# Substitutions in a minibinder against an EfeO-type cupredoxin-like protein

The binder covers a patch made mostly of loops on its target, an EfeO-type cupredoxin-like domain-containing protein from a Thermoleophilaceae bacterium. A leucine, a valine and an alanine provide nonpolar surface there, among charged side chains, exposed backbone groups and a histidine from a neighboring helix. All structures and binding effects described here are inferred by computation, not observed in experiments.

Target sequence: MRAASVLLFAGASILSAGCSDAPDDRPARSVTVPPSKAVEIRAEEYRFDPGRVVVKEAGAGARLRIVMRNRGKLAHNLNVRKEDRDLASIRSFPPGQERAVSASLTPGDYELVCTVADHEDLGMVGKLEVR

Starting minibinder, 75 residues: GVPREEFLSRNRDLIERAYRRSGNETLKKFLEQAEREGTISVAEAVQVLDAIMQALPPSETRPFRGYLRELRRRL

Predicted starting complex, target first:
């Protein structure tokens, strides 16, 4: 029957488990790592993945290694920001490459921001929590 | 793609000023290859315009934002 081919799960994405999404109440993909593990972030247009990173068991603070892979089509950067100050940065770099930076961070909430052009306005922000 | 000569003739001044202020590697590479024949990809064109937008104040980049938006739709 034509219904089977048209219903080739055309509505299946709506009927699947995805129907329970709460977009405004849910952060992007979240990961938790110890401070001894690199914080691994993928960049694309226009987001970081994971969009939220929790570094647990940091004690009074940690020296973190942050590794970014550019999986997009455009150049991107990364700034670790708190209270309008950039505490660590990865300069803009091309698609298909990766870069790293080390940051000594005390416990608290930080932002991950791409400041290339207007990418932040397009939604290229994330969260970094040090606990 | 976009013809390289056309893109360069349209944007050379902005590219050169943005490079002078920022040292951006995307702009440097583009300028070093400016005399090459052919086309540039939409992604490369957007990257160049993004680099200009990063390096110059909004008042100097506002005129090309429509063009940038148009290229982004093709990305």
């Amino acid at each position: 029957m034509r219904a089977a081919s048209v219903l080739l799960f055309a509505g299946a994405s709506i009927l699947s488990a995805g129907c329970s999404d709460a977009p405004d109440d849910r952060p992007a993909r979240s990961v938790t790592v110890p401070p001894s593990k690199a914080v691994e972030i993928r960049a694309e247009e226009y987001r970081f993945d994971p969009g939220r990173v929790v570094v647990k068991e940091a004690g009074a603070g940690a020296r973190l290694r942050i590794v970014m892979r550019n999986r997009g089509k455009l150049a991107h950067n990364l700034n670790v920001r708190k209270e309008d100050r950039d505490l660590a940065s990865i300069r803009s770099f091309p698609p298909g490459q990766e870069r790293a930076v080390s940051a000594s961070l005390t416990p608290g909430d930080y932002e991950l921001v791409c400041t290339v052009a207007d990418h932040e306005d397009l939604g290229m922000v994330g969260k970094l929590e040090v606990r | 793609g976009v013809p390289r000569e056309e893109f360069l003739s349209r944007n050379r001044d902005l590219i050169e000023r943005a490079y002078r202020r920022s040292g951006n590697e995307t702009l440097k590479k583009f300028l070093e290859q400016a005399e090459r024949e052919g086309t540039i990809s939409v992604a490369e064109a957007v990257q160049v315009l993004d680099a200009i937008m990063q390096a110059l104040p909004p008042s100097e980049t506002r005129p090309f934002r429509g063009y940038l938006r148009e290229l982004r739709r093709r990305l």

At the start, the binder's third helix supplies most of the contacts. Its V46 and Q47 rest against target L74, while D50, M53 and Q54 meet the target stretch from V116 to H119. Binder R72, on the fourth helix, forms a salt bridge with target D118, and the binder's last residue, L75, lies against target K73 and L74. Each round makes one substitution in the incumbent, the best design so far, and is judged against it.

Round 1. M53→L replaces a third-helix methionine that lies against target A117 and D118. The substitution is predicted to destabilize the complex. No reliable binding arrangement emerges, so there are no new contacts to inspect. Leucine is shorter and branched, and may follow this surface less easily in the starting design.

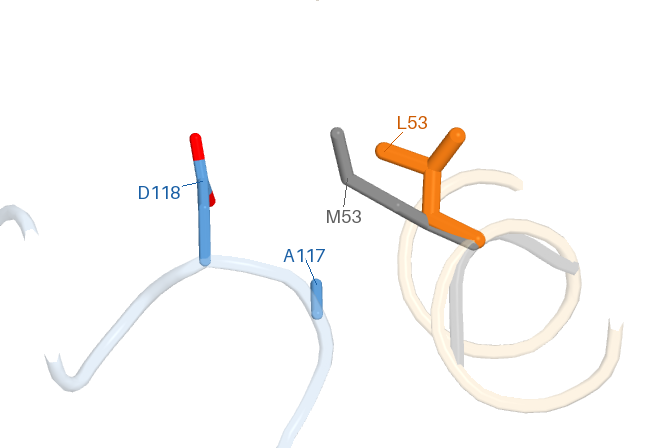
Binder M53→L is overlaid on the earlier pose, with the old side chain in gray, the new one in orange, and target A117 and D118 in blue. Each close-up shows one of several predicted models, with close polar atoms joined by dashes; the text counts only contacts that most of the models share.

Round 2. Q47→L puts a nonpolar side chain on the third helix, where glutamine touches target L74. The modelled interaction gets weaker, and the binder's placement becomes uncertain. Although two leucines seem natural partners, glutamine's amide may be useful for facing water or nearby backbone groups.

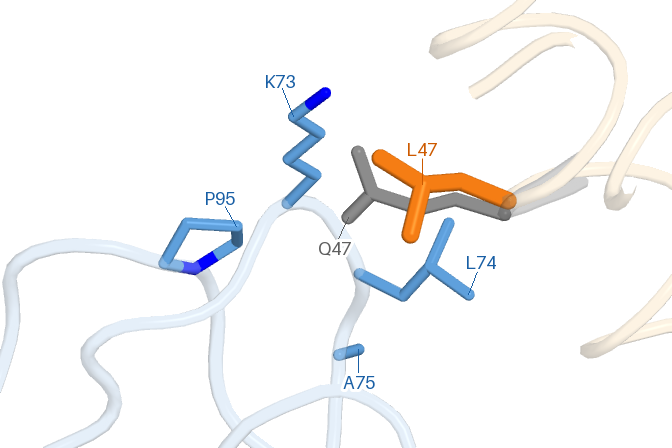
Binder Q47→L is overlaid on the earlier pose beside target K73, L74, A75 and P95.

Round 3. L75→S changes the binder's terminal residue, which contacts target K73 and L74 and hydrogen-bonds to K73 through its own backbone. This is computed to be unfavorable, with no well-defined complex. Serine has the same backbone groups, so the likely cost is the loss of leucine's nonpolar bulk.

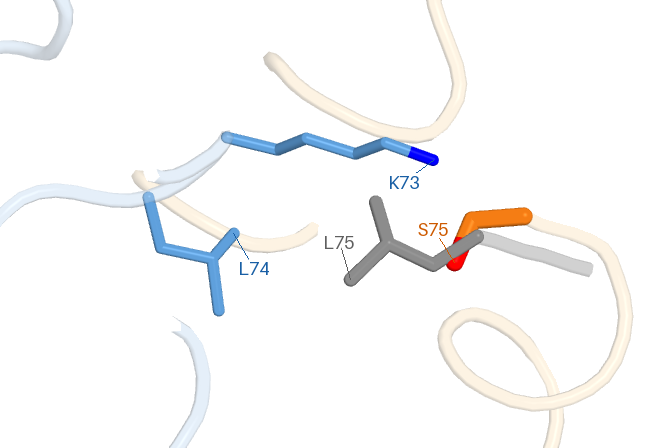
Binder L75→S appears on the earlier pose with target K73 and L74.

Round 4. L75→I exchanges the same leucine, next to target K73 and L74, for its isomer. The substitution is expected to reduce affinity, and the variant cannot be placed with confidence. Isoleucine keeps the size and nonpolar character but branches closer to the backbone, which suggests that shape also matters here.

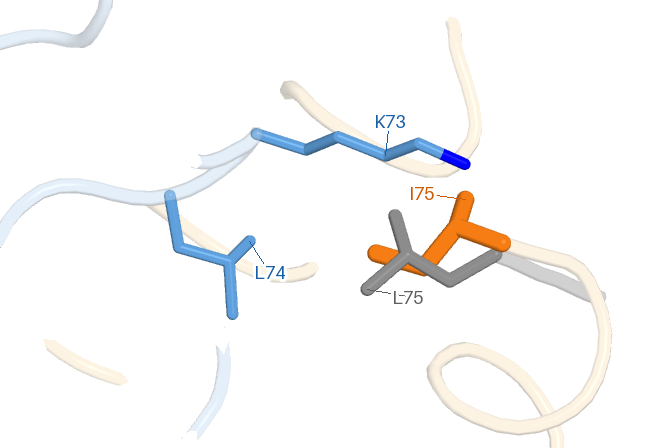
Target K73 and L74 are drawn with binder L75→I, superimposed on the earlier pose.

Round 5. Q54→I replaces a third-helix glutamine that hydrogen-bonds to the backbone of target A117. The change is computed to be unfavorable and leaves the binding geometry unresolved. Isoleucine's side chain cannot make that bond, and its short, branched shape may offer too little packing in return.

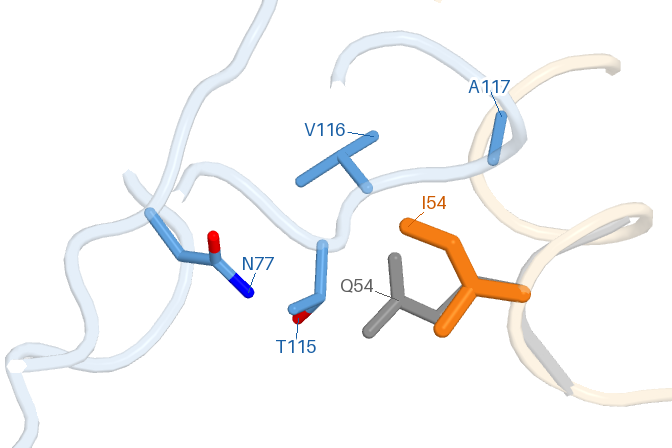
Binder Q54→I is laid onto the earlier pose near target N77, T115, V116 and A117.

Round 6. Q54→E turns the amide that bonds to the backbone of target A117 into a carboxylate of similar shape. The modelled interaction weakens, and no dependable pose is found. Glutamate cannot donate a hydrogen bond to a backbone carbonyl, and it adds negative charge near target D118. Either could contribute.

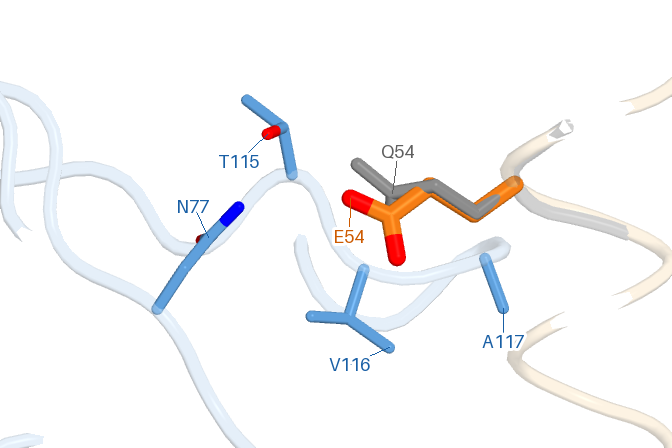
Binder Q54→E is shown on the earlier pose with target N77, T115, V116 and A117.

Round 7. M53→F introduces an aromatic ring where methionine meets target A117 and D118. It is predicted to destabilize the complex, so the starting design remains the incumbent. The variant has no clear placement on the target, perhaps because a broad, rigid ring fits this loop less readily than a flexible chain.

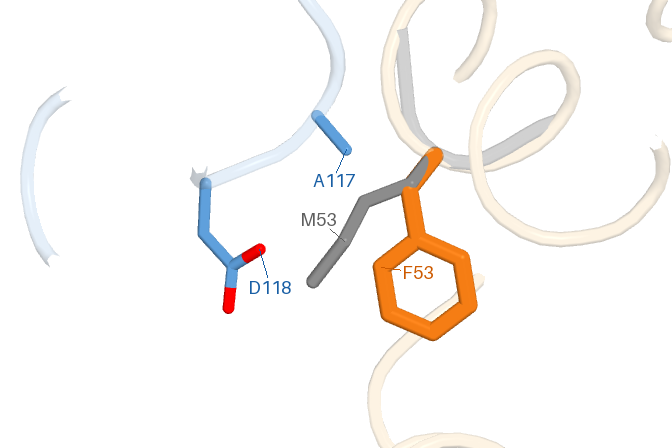
Target A117 and D118 accompany binder M53→F, overlaid on the earlier pose.

Round 8. F64→M alters a fourth-helix residue that has no persistent contact with the target. The substitution is expected to enhance affinity, and the variant becomes the incumbent. Methionine makes no lasting target contact either, so the contacts do not explain the gain. One possibility is a change in how the binder's own helices settle together.

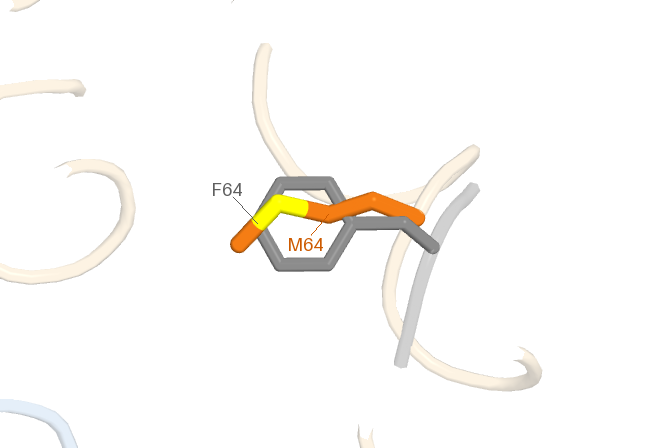
Binder F64→M is shown with the old binder laid onto the new pose and no target residue close enough to draw.

Round 9. M53→L is tried again, now alongside M64, with the original methionine still against target A117 and D118. Predicted affinity is essentially unchanged, and the incumbent keeps M53. Leucine touches the same two target residues. The contrast with round 1 suggests that a substitution's effect depends on the rest of the binder, with the M64 design better able to accommodate this one.

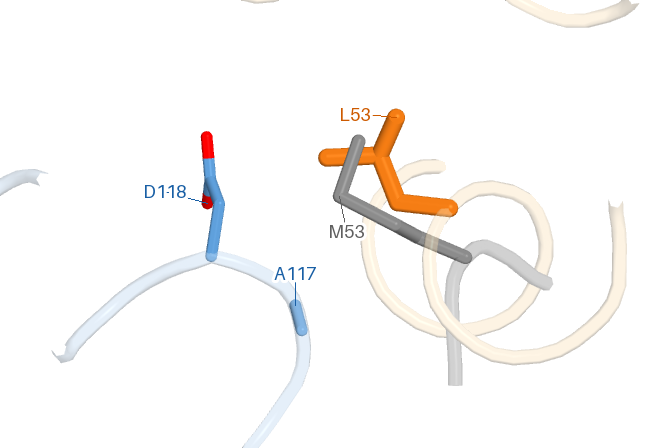
Binder M53→L is shown beside target A117 and D118.

Round 10. Q54→M replaces the glutamine that, in this incumbent, touches target V116 and hydrogen-bonds to the backbone of A117. The modelled interaction gets stronger, and M54 is carried forward with M64. Methionine gives up the hydrogen bond and lies against both V116 and A117. Its unbranched chain probably preserves glutamine's reach while better matching these nonpolar residues.

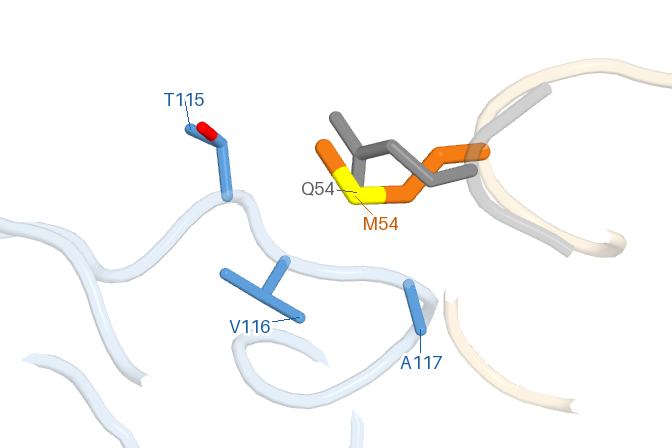
Binder Q54→M is drawn with target T115, V116 and A117.

Round 11. M54→L puts a branched side chain in place of the methionine covering target V116 and A117. This is computed to be strongly unfavorable, and no trustworthy pose remains. Together with isoleucine in round 5, the result suggests that nonpolar character is insufficient here without length and flexibility.

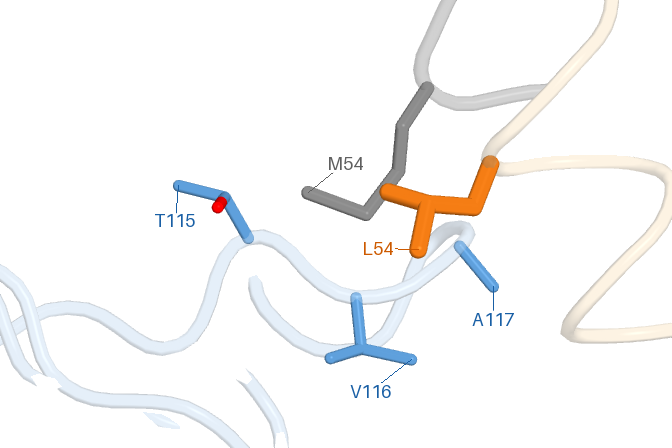
Target T115, V116 and A117 appear beside binder M54→L.

Round 12. R72→M removes the charge from a fourth-helix residue that forms a salt bridge with target D118 and, in this incumbent, a hydrogen bond with target Y46. The substitution is expected to reduce affinity sharply. The binder loses its defined position, plausibly because methionine keeps much of arginine's length but replaces neither polar interaction.

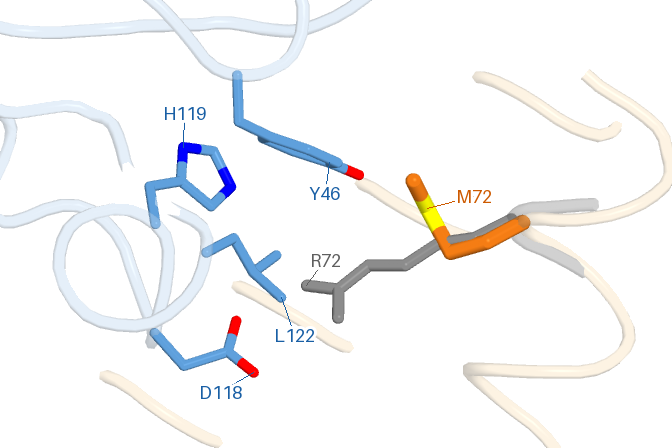
Binder R72→M is overlaid on the earlier pose near target Y46, D118, H119 and L122.

Round 13. M54→F places a ring where methionine contacts target V116 and A117. The modelled interaction gets much weaker, with no convincing bound arrangement. Extra nonpolar bulk apparently cannot stand in for a slender chain that bends to follow the loop.

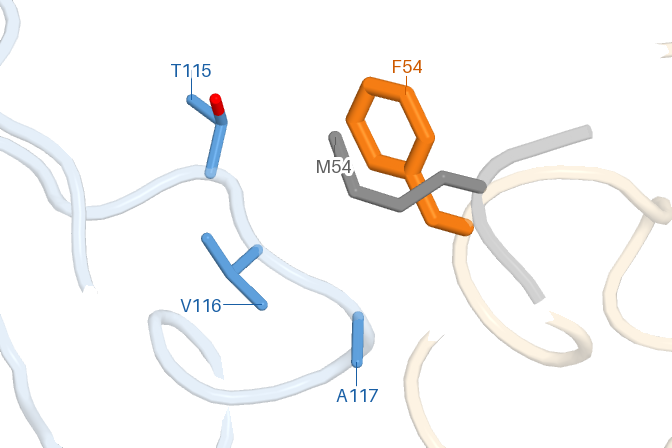
Binder M54→F is shown with target T115, V116 and A117.

Round 14. D50→E lengthens a third-helix aspartate that touches target A117, hydrogen-bonds to H119 and sits near the like charge of D118. The substitution is predicted to stabilize the complex and joins M54 and M64 in the incumbent. Glutamate keeps those relationships, adds a hydrogen bond to target Y46 and rests against H119. Elsewhere, binder L75 gains contact with target E45, while binder Q47 loses its contact with target L74 and a hydrogen bond to the backbone of target A75. The extra methylene probably lets the carboxylate reach both Y46 and H119, outweighing those losses.

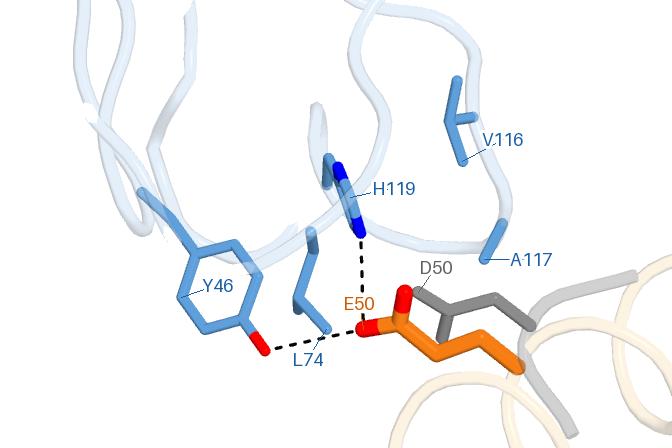
Binder D50→E is drawn among target Y46, L74, V116, A117 and H119.

Round 15. L75→F enlarges the terminal leucine, which now touches target E45, K73 and L74 and retains its backbone hydrogen bond to K73. The change is computed to be unfavorable. Phenylalanine still meets E45 and L74 but loses both the packing and the bond with K73. Accommodating the ring may shift the end of the chain, which is one way a side-chain change can cost a backbone interaction.

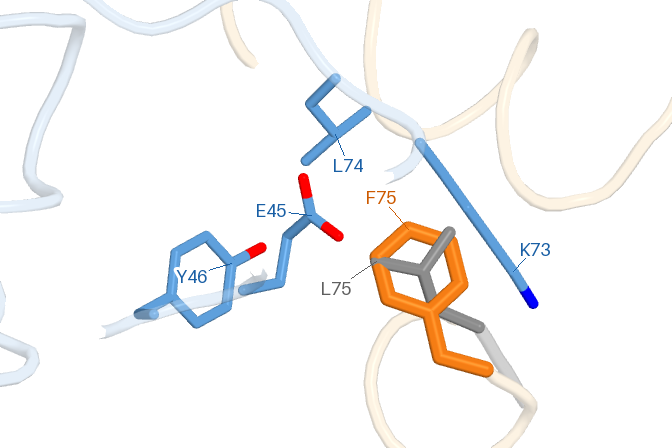
Binder L75→F appears with target E45, Y46, K73 and L74.

Round 16. E50→N substitutes a shorter, neutral amide for the glutamate that hydrogen-bonds to target Y46 and H119, touches A117 and lies near D118. It is predicted to destabilize the complex greatly, and the binding mode becomes uncertain. Any relief of repulsion from D118 seems to be outweighed by lost reach and weaker hydrogen bonding. Since the similarly short aspartate does support a defined complex, the carboxylate itself probably matters.

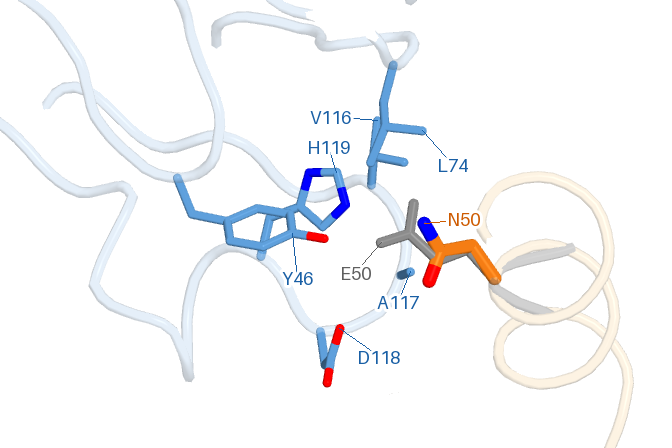
Binder E50→N is laid onto the earlier pose among target Y46, L74, V116, A117, D118 and H119.

Round 17. R72→A trims to a methyl group the arginine that pairs with target D118 and both leans on and hydrogen-bonds to target Y46. The modelled interaction gets weaker. Alanine only grazes Y46, and the salt bridge is gone. Binder E50 also loses its bond to target Y46, binder M54 its contact with target A117, and binder L75 its contact with target E45, although binder Q47 gains a hydrogen bond to the backbone of target K73. These scattered changes suggest that arginine helps set the position of the whole binder.

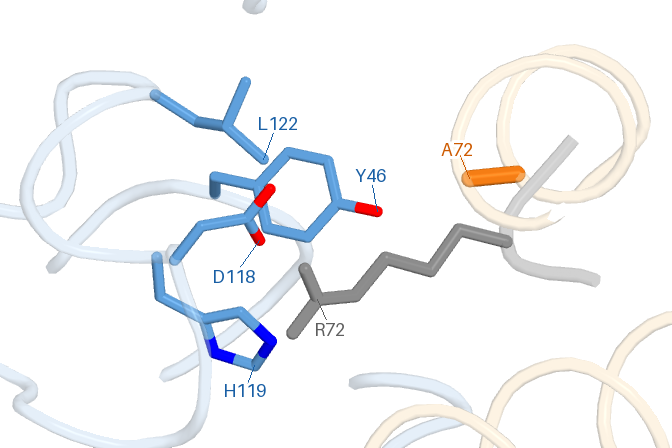
Binder R72→A is shown near target Y46, D118, H119 and L122.

Round 18. R72→G removes the entire side chain that engages target Y46 and D118. The substitution is expected to reduce affinity severely, and no reliable pose is obtained. Glycine gives up arginine's interactions and may also loosen the fourth helix. Lost polar contacts fit all three replacements at this position, though they do not explain why methionine fares worse than alanine.

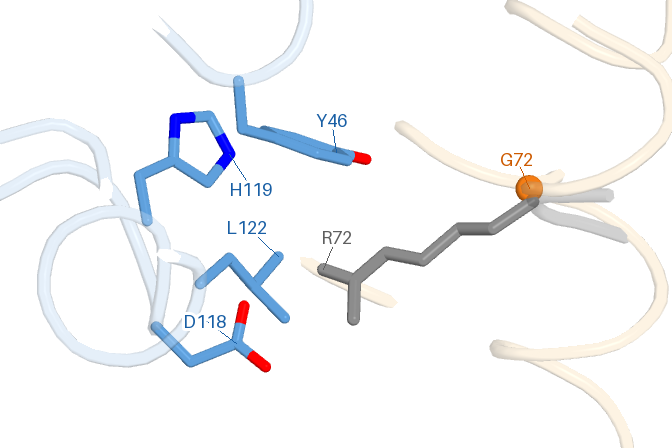
Binder R72→G is superimposed on the earlier pose with target Y46, D118, H119 and L122.

The best design overall is the incumbent from round 14, carrying D50→E, Q54→M and F64→M. Its modelled interaction is much stronger than that of the starting design, and its interface is predicted with confidence.

Final sequence: GVPREEFLSRNRDLIERAYRRSGNETLKKFLEQAEREGTISVAEAVQVLEAIMMALPPSETRPMRGYLRELRRRL

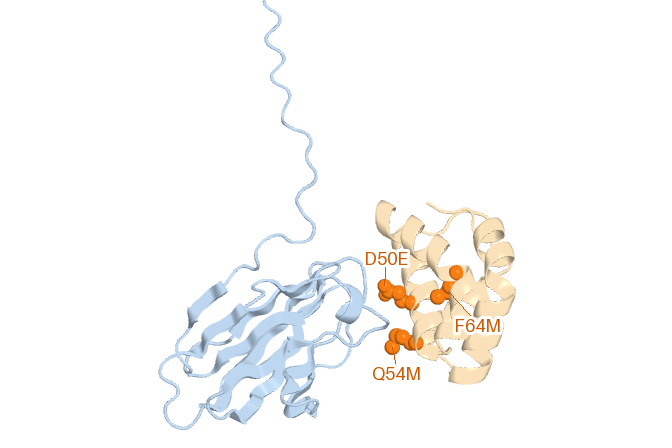
The whole final complex is shown with the target in pale blue, the binder in pale orange, and side chains that differ from the start as orange spheres.

Against this target, the predictions favor a binder with two long, charged side chains at the heart of its polar contacts. Binder E50 reaches target Y46 and H119, while binder R72 engages target Y46 and D118. Aspartate at binder position 50 is computed to be less favorable than glutamate, and asparagine much less so, even though it removes a like charge near D118. Methionine, alanine and glycine are all disfavored at position 72.

Around these residues, the predictions favor nonpolar side chains of particular shapes. Binder position 54 does best with flexible methionine against target A117, while the branched, aromatic and acidic alternatives tried there are best avoided. Position 53 suits methionine beside target A117 and D118. It tolerates leucine once M64 is present, and phenylalanine is disfavored in the starting design. Position 75 prefers leucine to serine, isoleucine or phenylalanine, covering target E45, K73 and L74 while keeping its backbone bond to K73. Binder V46 also touches target L74, but no alternative is tested. Finally, the predictions favor glutamine over leucine at binder position 47 in the starting design, and methionine over phenylalanine at position 64, although neither position has a steady target contact in the final complex.